# Nanobody mutations against ant Replication protein A

The target is the Replication protein A 70 kDa DNA-binding subunit from Formicidae, possibly a single domain of it.

Target sequence: MYNLTEGALEKIMRDIDVPNPVLQVLSYKKLPRNANKDGSGNDRFRLLISDGQKLNSFTMLSAQLNDLITKNILNDYAICEITKYFMSSVYNNGEYKRVMLILDMEVLVSGDQVGNKIGNPTNIEMKP

Starting nanobody, numbered sequentially along the chain: QVQLQESGGGLVQAGGSLRLSCAASGNISPDYSMGWYRQAPGKEREFVAGINPTKTVYADSVKGRFTISRDNAKNTVYLQMNSLKPEDTAVYYCAADDVEDGFEYWGQGTQVTVSS

This is the structural model for those sequences.
């Protein structure tokens, strides 16, 4: 089937460019709306992604791609090619957090066809 | 509270150029990213170009023809579109993404029509 781009997430978190990584989206969660905003923005989804070795839960989907979720094109366990992304460093409570923003992607294999988590990936390094 | 206003769209002959502008008003984080997406009739919305404080990225279909730039003093993002083709015809949407807040803001869109 498809091979995940193992090692991609550690490189990406270190600002090493990995063009078009093939990753698994294990699940997604709709974020609650910020109480300080009036709700004028679009819904946002946070993804749990895997490269087969590591997991990352600080991945945001551009709201422009929400149709992938609402039309069930992107679903749990789907294998995706991430064609464009940004990394941001956000300083919060004395720590930097690395947030991946997916700007464009292609679903290569529906999650229904994959059916399971590939490999036994562990969380990428988390700092308290 | 954040509003984005696109301008600069219109009708242009193939091979021509247009420059889109997107002005942001309201309170937006200084570390946000901005970008352009487009949607042609009957097609899915697609990514065109994006910019954050350190990088620019482009869809493969527009590399070498489109240039995104940003004037932080004016909170304005530009998309210079050169060598336009009929397949570039779409409504172009500006988006601003405050990743930490979990919101993405986008405007009403501006029509670009490229005639053959």
């Amino acid at each position: 089937m498809y091979n995940l781009t193992e090692g991609a997430l550690e490189k990406i978190m270190r600002d090493i460019d990995v063009p078009n990584p093939v990753l698994q989206v294990l699940s997604y969660k709709k974020l609650p709306r910020n109480a300080n905003k009036d709700g004028s923005g679009n819904d946002r989804f946070r993804l749990l992604i895997s490269d087969g070795q590591k997991l990352n839960s600080f991945t945001m989907l551009s709201a422009q791609l929400n149709d992938l979720i609402t039309k069930n094109i992107l679903n749990d366990y789907a294998i995706c090619e991430i064609t464009k992304y940004f990394m941001s460093s956000v300083y919060n409570n004395g720590e930097y957090k690395r947030v991946m923003l997916i700007l464009d992607m292609e679903v290569l294999v529906s999650g229904d066809q994959v059916g399971n988590k590939i490999g036994n990936p562990t969380n990428i390094e988390m700092k308290p | 509270q954040v509003q984005l206003q696109e301008s600069g769209g219109g009708l242009v002959q193939a091979g021509g150029s247009l420059r889109l502008s997107c002005a942001a008003s309201g309170n937006i984080s200084p570390d946000y990213s901005m970008g352009w997406y487009r949607q042609a009739p009957g097609k899915e919305r697609e990514f065109v170009a994006g910019i954050n404080p350190t990088k620019t990225v482009y869809a493969d279909s527009v590399k070498g023809r489109f240039t995104i730039s940003r004037d932080n003093a004016k909170n304005t993002v530009y998309l210079q579109m050169n060598s336009l083709k009929p397949e570039d015809t779409a409504v172009y949407y500006c988006a601003a993404d405050d990743v930490e807040d979990g919101f993405e803001y986008w405007g009403q869109g501006t029509q670009v029509t490229v005639s053959s």

All structures, and all judgments of whether a mutation strengthens, weakens or preserves binding, are computed rather than measured.

## Gly102 to Phe

Relative to the starting nanobody, the initial template, Gly102 to Phe in CDR3 is predicted to be neutral for binding. Glycine grazes target Leu31, Arg44 and Met60, while the ring rests against Leu31 and Met60. Binder Glu44 gains a salt bridge to target Lys71, but binder Phe103 loses its backbone hydrogen bond to target Arg44, so the changes may cancel.

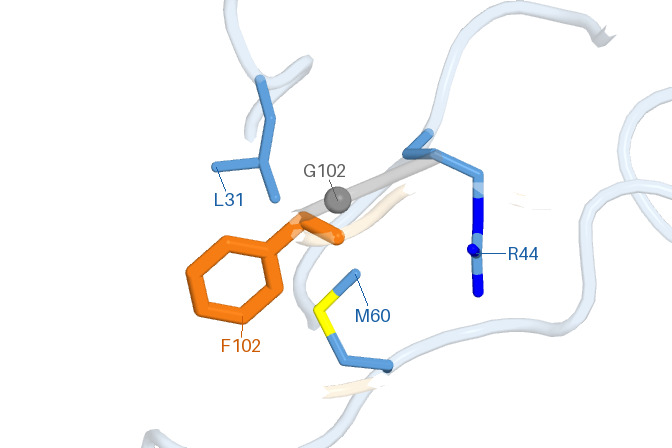
Gly102 to Phe, with the old residue gray, the new one orange and target Leu31, Arg44 and Met60 blue. In every panel, a dashed line is a polar contact in that particular model; the description keeps to bonds found in a majority of the models.

## Tyr105 to Lys

Tyr105 to Lys is likely a major setback. This CDR3 tyrosine only brushes target Lys37, and the mutant cannot be placed reliably. Charge repulsion or lost loop support could be responsible.

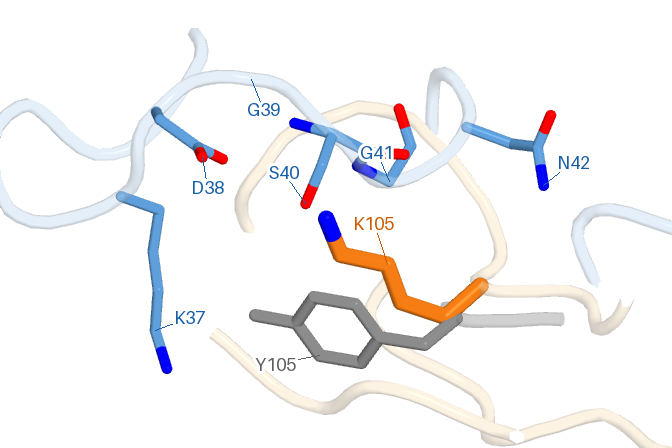
Tyr105 to Lys, overlaid on the template's pose near target Lys37 through Asn42.

## Phe103 to Lys

Built from the template, the Phe103 to Lys mutant is expected to bind neither more nor less strongly. The CDR3 ring lies against target Arg33, Asn34, Lys37 and Gly41, whereas lysine keeps only Asn34. The backbone bond to target Arg44 goes, as does binder Asp101's salt bridge to target Lys37, suggesting these contacts contribute little.

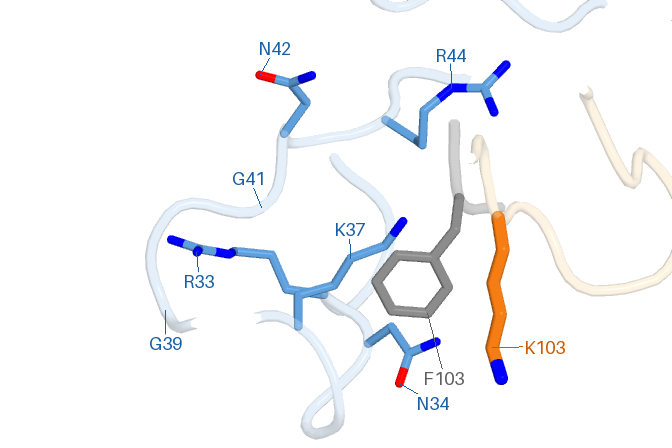
Phe103 to Lys, with target Arg33, Asn34, Lys37, Gly41 and Arg44.

## Asp97 to Met

Asp97 to Met is predicted to be detrimental to binding. This CDR3 aspartate forms a salt bridge with target Arg44 and touches target Leu101. Methionine cannot pair with the charge, which may explain why no dependable complex emerges.

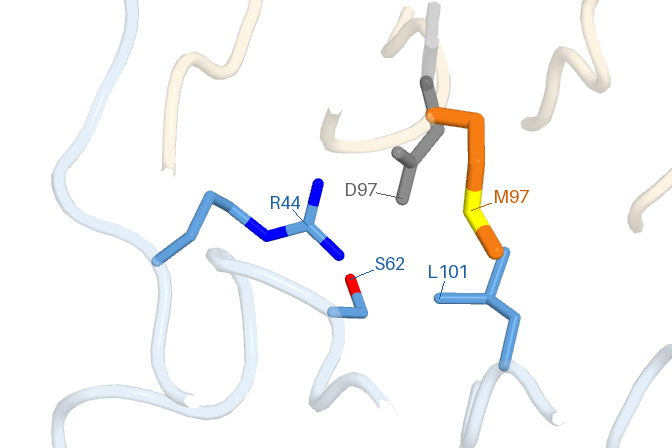
Asp97 to Met, overlaid on the template's pose beside target Arg44, Ser62 and Leu101.

## Val57 to Phe

Val57 to Phe is likely a large step backward. The CDR2 valine sits against target Phe86, and the mutant's placement is uncertain. A rigid ring may be too bulky here.

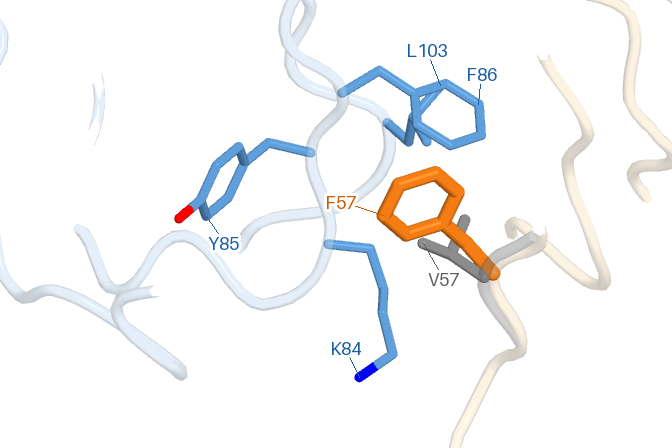
Val57 to Phe, overlaid on the template's pose beside target Lys84, Tyr85, Phe86 and Leu103.

## Ile51 to Lys

The Ile51 to Lys mutant is predicted to bind more weakly than the template. Isoleucine makes only glancing contact with target Phe86, and lysine yields no trustworthy binding mode. The charge may disturb the packing beneath CDR2.

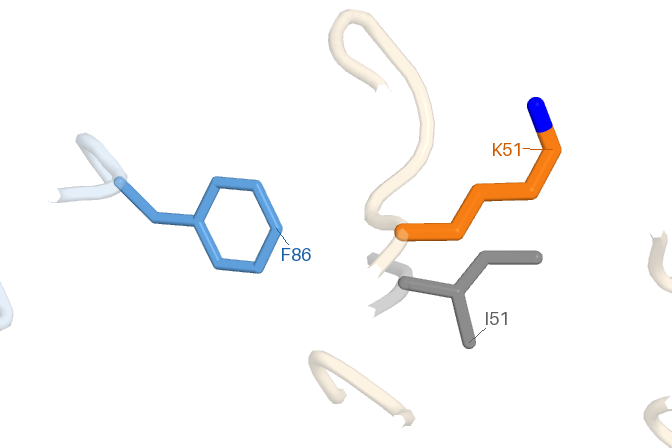
Ile51 to Lys, near target Phe86.

## Gly102 to Met

Gly102 to Met is likely neutral for binding. Like phenylalanine, methionine reaches target Leu31 and Met60 while binder Phe103 loses its backbone bond to target Arg44. Filling this space again brings no net gain.

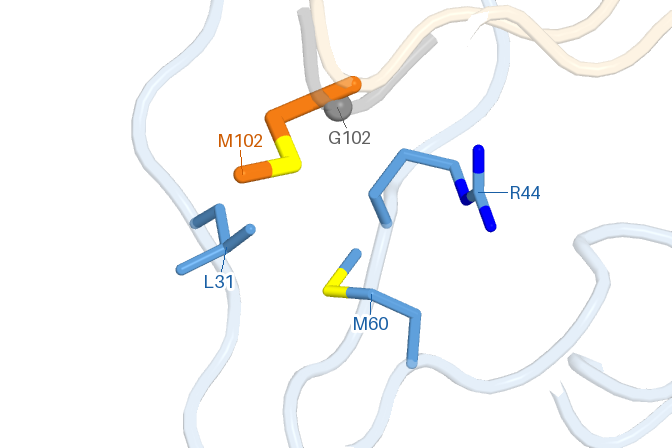
Gly102 to Met, with target Leu31, Arg44 and Met60.

## Ala59 to Trp

Ala59 to Trp is predicted to be a severe setback. The small CDR2 alanine just reaches target Lys84, and the mutant finds no reliable fit, perhaps because there is no room for an indole.

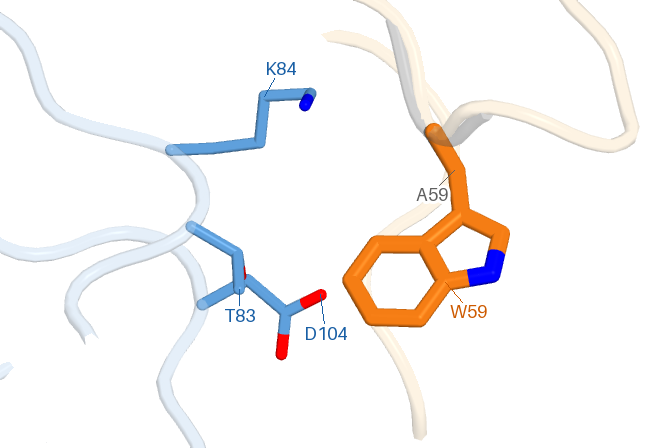
Ala59 to Trp, overlaid on the template's pose beside target Thr83, Lys84 and Asp104.

## Phe103 to Asp

The Phe103 to Asp mutant is expected to bind about as well as the template, which stays unchanged. Aspartate gives up the ring's contacts and only skims target Arg44, and binder Trp106 leaves target Asn42. With either charge tolerated, position 103 appears permissive.

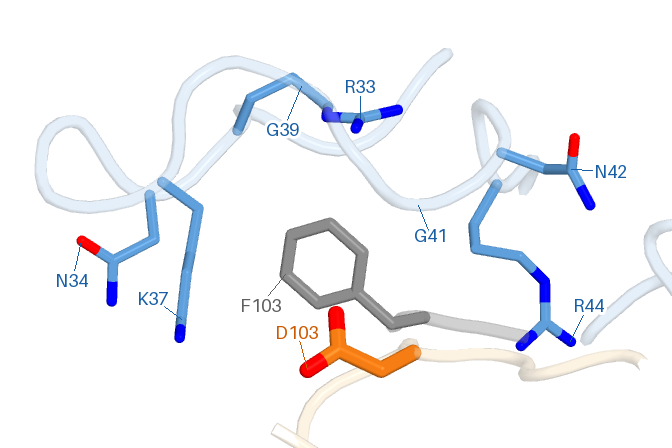
Phe103 to Asp, with target Arg33, Asn34, Lys37, Gly41 and Arg44.

## Ser33 to Pro

Ser33 to Pro in CDR1 is predicted to benefit binding, and it enters the template. Serine touches target Phe86, and proline adds target Leu101, plausibly suiting this nonpolar patch while stiffening the loop.

Binder Tyr32, Val57 and Val99 gain contacts with target Val90, Lys84 and Leu101, respectively. These gains apparently outweigh lost framework hydrogen bonds, from binder Tyr37 to target Ser62 and the Leu103 backbone, and from binder Arg45 to target Gln64.

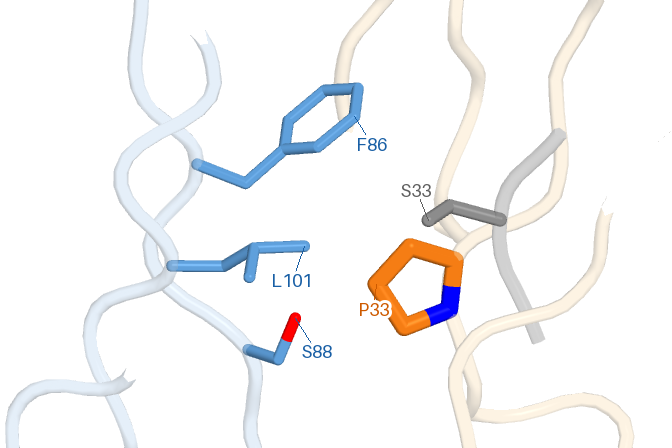
Ser33 to Pro, with target Phe86, Ser88 and Leu101.

## Asp101 to Tyr

Asp101 to Tyr is likely an improvement, and it joins Pro33 in the template. This CDR3 position trades a salt bridge with target Lys37 for a hydrogen bond with target Asn92. Binder Lys55 also gains a bond to the target Tyr85 backbone, while binder Tyr32 leaves target Val90. The longer side chain may anchor CDR3 better than an ion pair with a flexible lysine does.

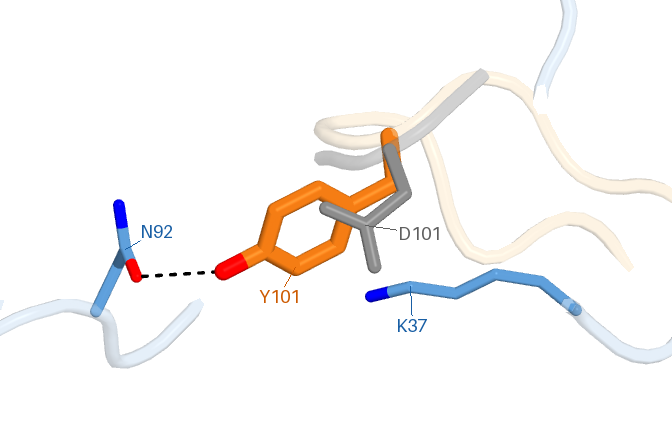
Asp101 to Tyr, with target Lys37 and Asn92.

## Gly102 to Phe, with Pro33 and Tyr101

Built on this template, the Gly102 to Phe mutant is predicted to be a much weaker binder. It keeps glycine's backbone bond to target Arg44 and adds contacts with target Leu31, Met60 and Val99, and binder Tyr37 regains its hydrogen bonds.

However, binder Val99 shifts from target Val99 and Leu101 to Val90, and binder Lys55 loses the target Tyr85 backbone. The once-tolerated ring now seems to displace more useful contacts.

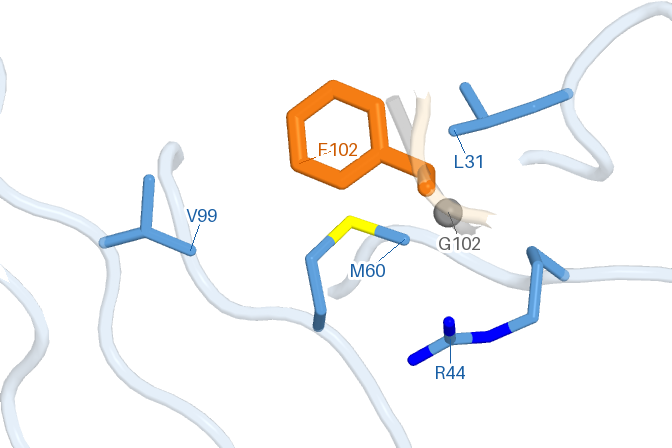
Gly102 to Phe, with target Leu31, Arg44, Met60 and Val99.

## Asp97 to Tyr

Asp97 to Tyr is likely very detrimental to binding. Tyrosine keeps the contact with target Leu101 but forfeits the salt bridge to target Arg44. Binder Lys55, Glu100 and Tyr101 also lose polar links to target Tyr85, Lys97 and Asn92, respectively. New contacts with target Ser62, Ala63 and Ser88 apparently cannot compensate.

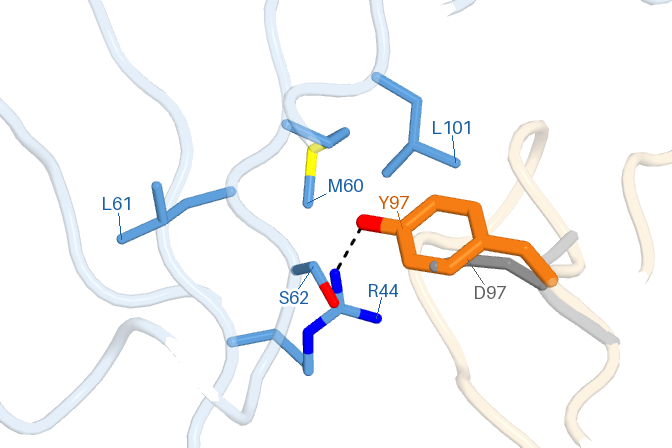
Asp97 to Tyr, with target Arg44, Met60, Ser62 and Leu101.

## Asp97 to Lys

Asp97 to Lys is predicted to be a major setback. It puts a positive charge where aspartate pairs with target Arg44, and no credible complex results. All three replacements point to a need for the carboxylate.

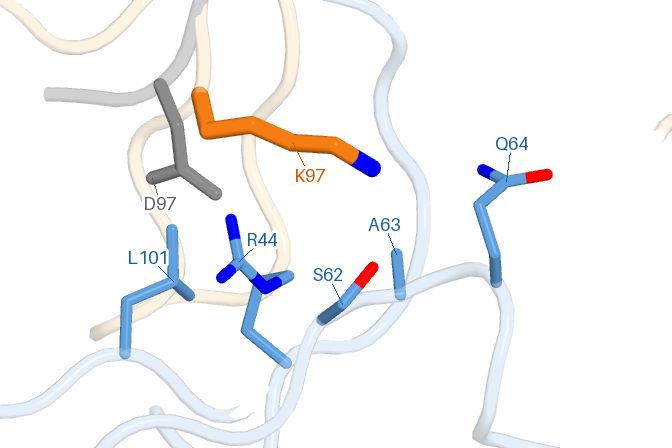
Asp97 to Lys, overlaid on the template's pose beside target Arg44, Ser62 and Leu101.

## Pro33 to Gly

The Pro33 to Gly mutant is expected to bind far more weakly than the template, and its position on the target is unresolved. Glycine removes the ring that meets target Phe86 and Leu101 and probably loosens CDR1.

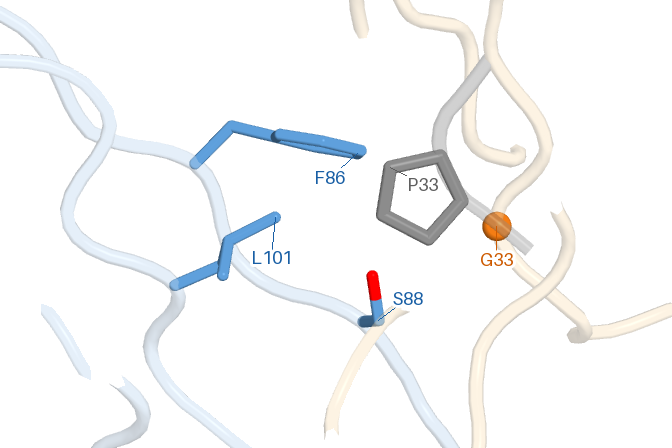
Pro33 to Gly, with target Phe86, Ser88 and Leu101.

## Tyr58 to Asn

Tyr58 to Asn in CDR2 is likely highly detrimental to binding. A faint contact with target Lys84 becomes a backbone hydrogen bond, yet binder Glu100 loses its hydrogen bond to target Asn92 and its salt bridge to target Lys97. The local contacts do not explain this distant effect.

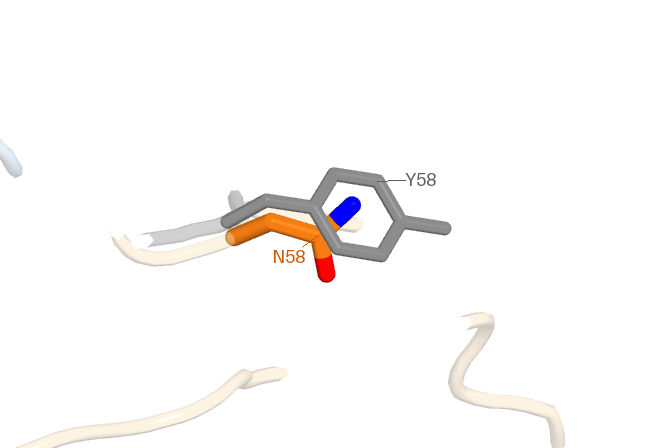
Tyr58 to Asn, with no target residue close enough to draw.

## Val57 to Ile

Val57 to Ile is predicted to be an improvement and is carried forward. Valine's main partner is target Phe86, while isoleucine lies along target Lys84, Tyr85 and Phe86. One extra carbon seems to fill a space that phenylalanine would overfill.

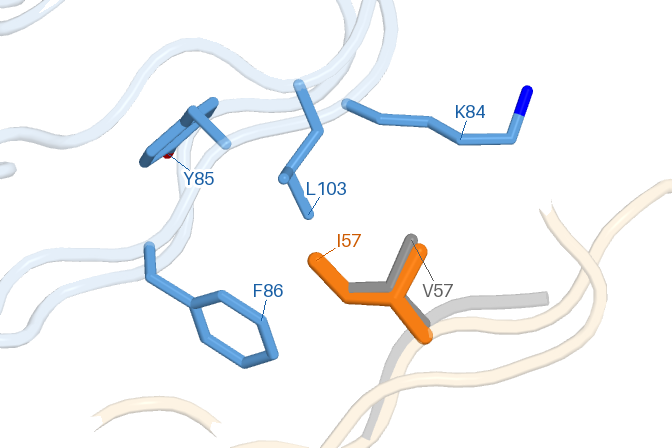
Val57 to Ile, with target Lys84, Tyr85, Phe86 and Leu103.

## Gly102 to Phe, with Pro33, Ile57 and Tyr101

Made from the updated template, the Gly102 to Phe mutant is predicted to bind much more weakly. The ring contacts target Leu31, Arg44 and Met60, but the backbone bond to Arg44 disappears. Binder Glu100 and Tyr101 lose their polar links to target Lys97 and Asn92, again suggesting that bulk here unsettles CDR3.

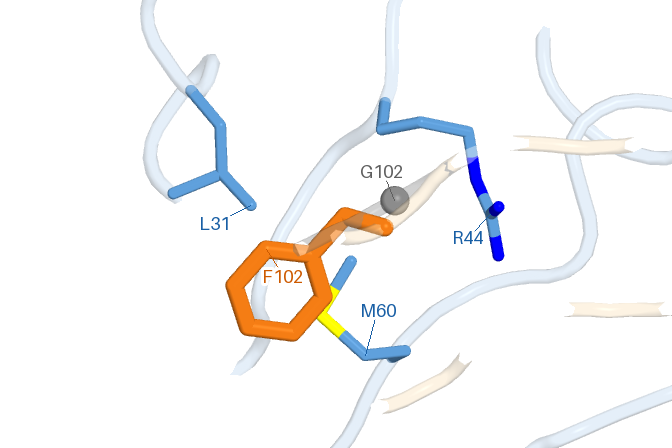
Gly102 to Phe, with target Leu31, Arg44 and Met60.

## The resulting design

The best design combines Ser33 to Pro, Val57 to Ile and Asp101 to Tyr. Its interface is modelled with confidence, and it is predicted to bind far better than the starting nanobody.

Final sequence: QVQLQESGGGLVQAGGSLRLSCAASGNISPDYPMGWYRQAPGKEREFVAGINPTKTIYADSVKGRFTISRDNAKNTVYLQMNSLKPEDTAVYYCAADDVEYGFEYWGQGTQVTVSS

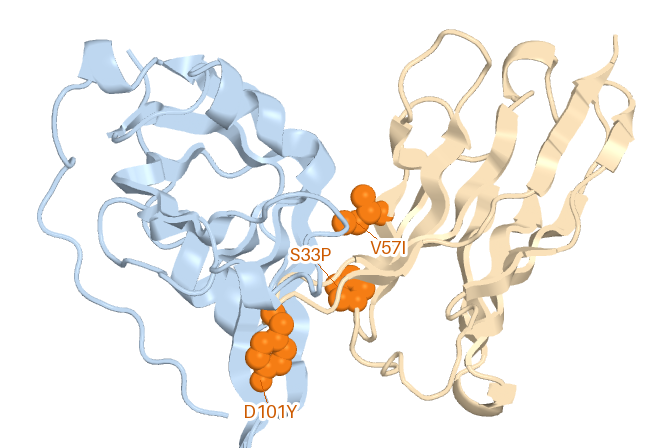
The final complex, with the target pale blue, the binder pale orange and the mutated side chains as orange spheres.

## What the target wants

The predictions favor compact nonpolar side chains around target Phe86 and Leu101: proline at binder position 33, isoleucine at 57 and the retained valine at 99. Binder Asn52 and Lys55 border this patch with hydrogen bonds to the target strand, and Lys55 also pairs with target Asp17.

In CDR3, they favor aspartate at 97 facing target Arg44, and tyrosine at 101 for target Asn92. Binder Glu100's salt bridge to target Lys97 looks worth preserving, as several much weaker mutants lose it. Glycine is preferred at 102 once Pro33 and Tyr101 are present, while position 103 tolerates either charge in the starting design.

The predictions disfavor replacing binder Asp97, large rings at 57 or 59, glycine at 33, asparagine at 58, and lysine at 51 or 105. Binder Ile51, Tyr58 and Tyr105 appear to matter despite making little direct contact with the target.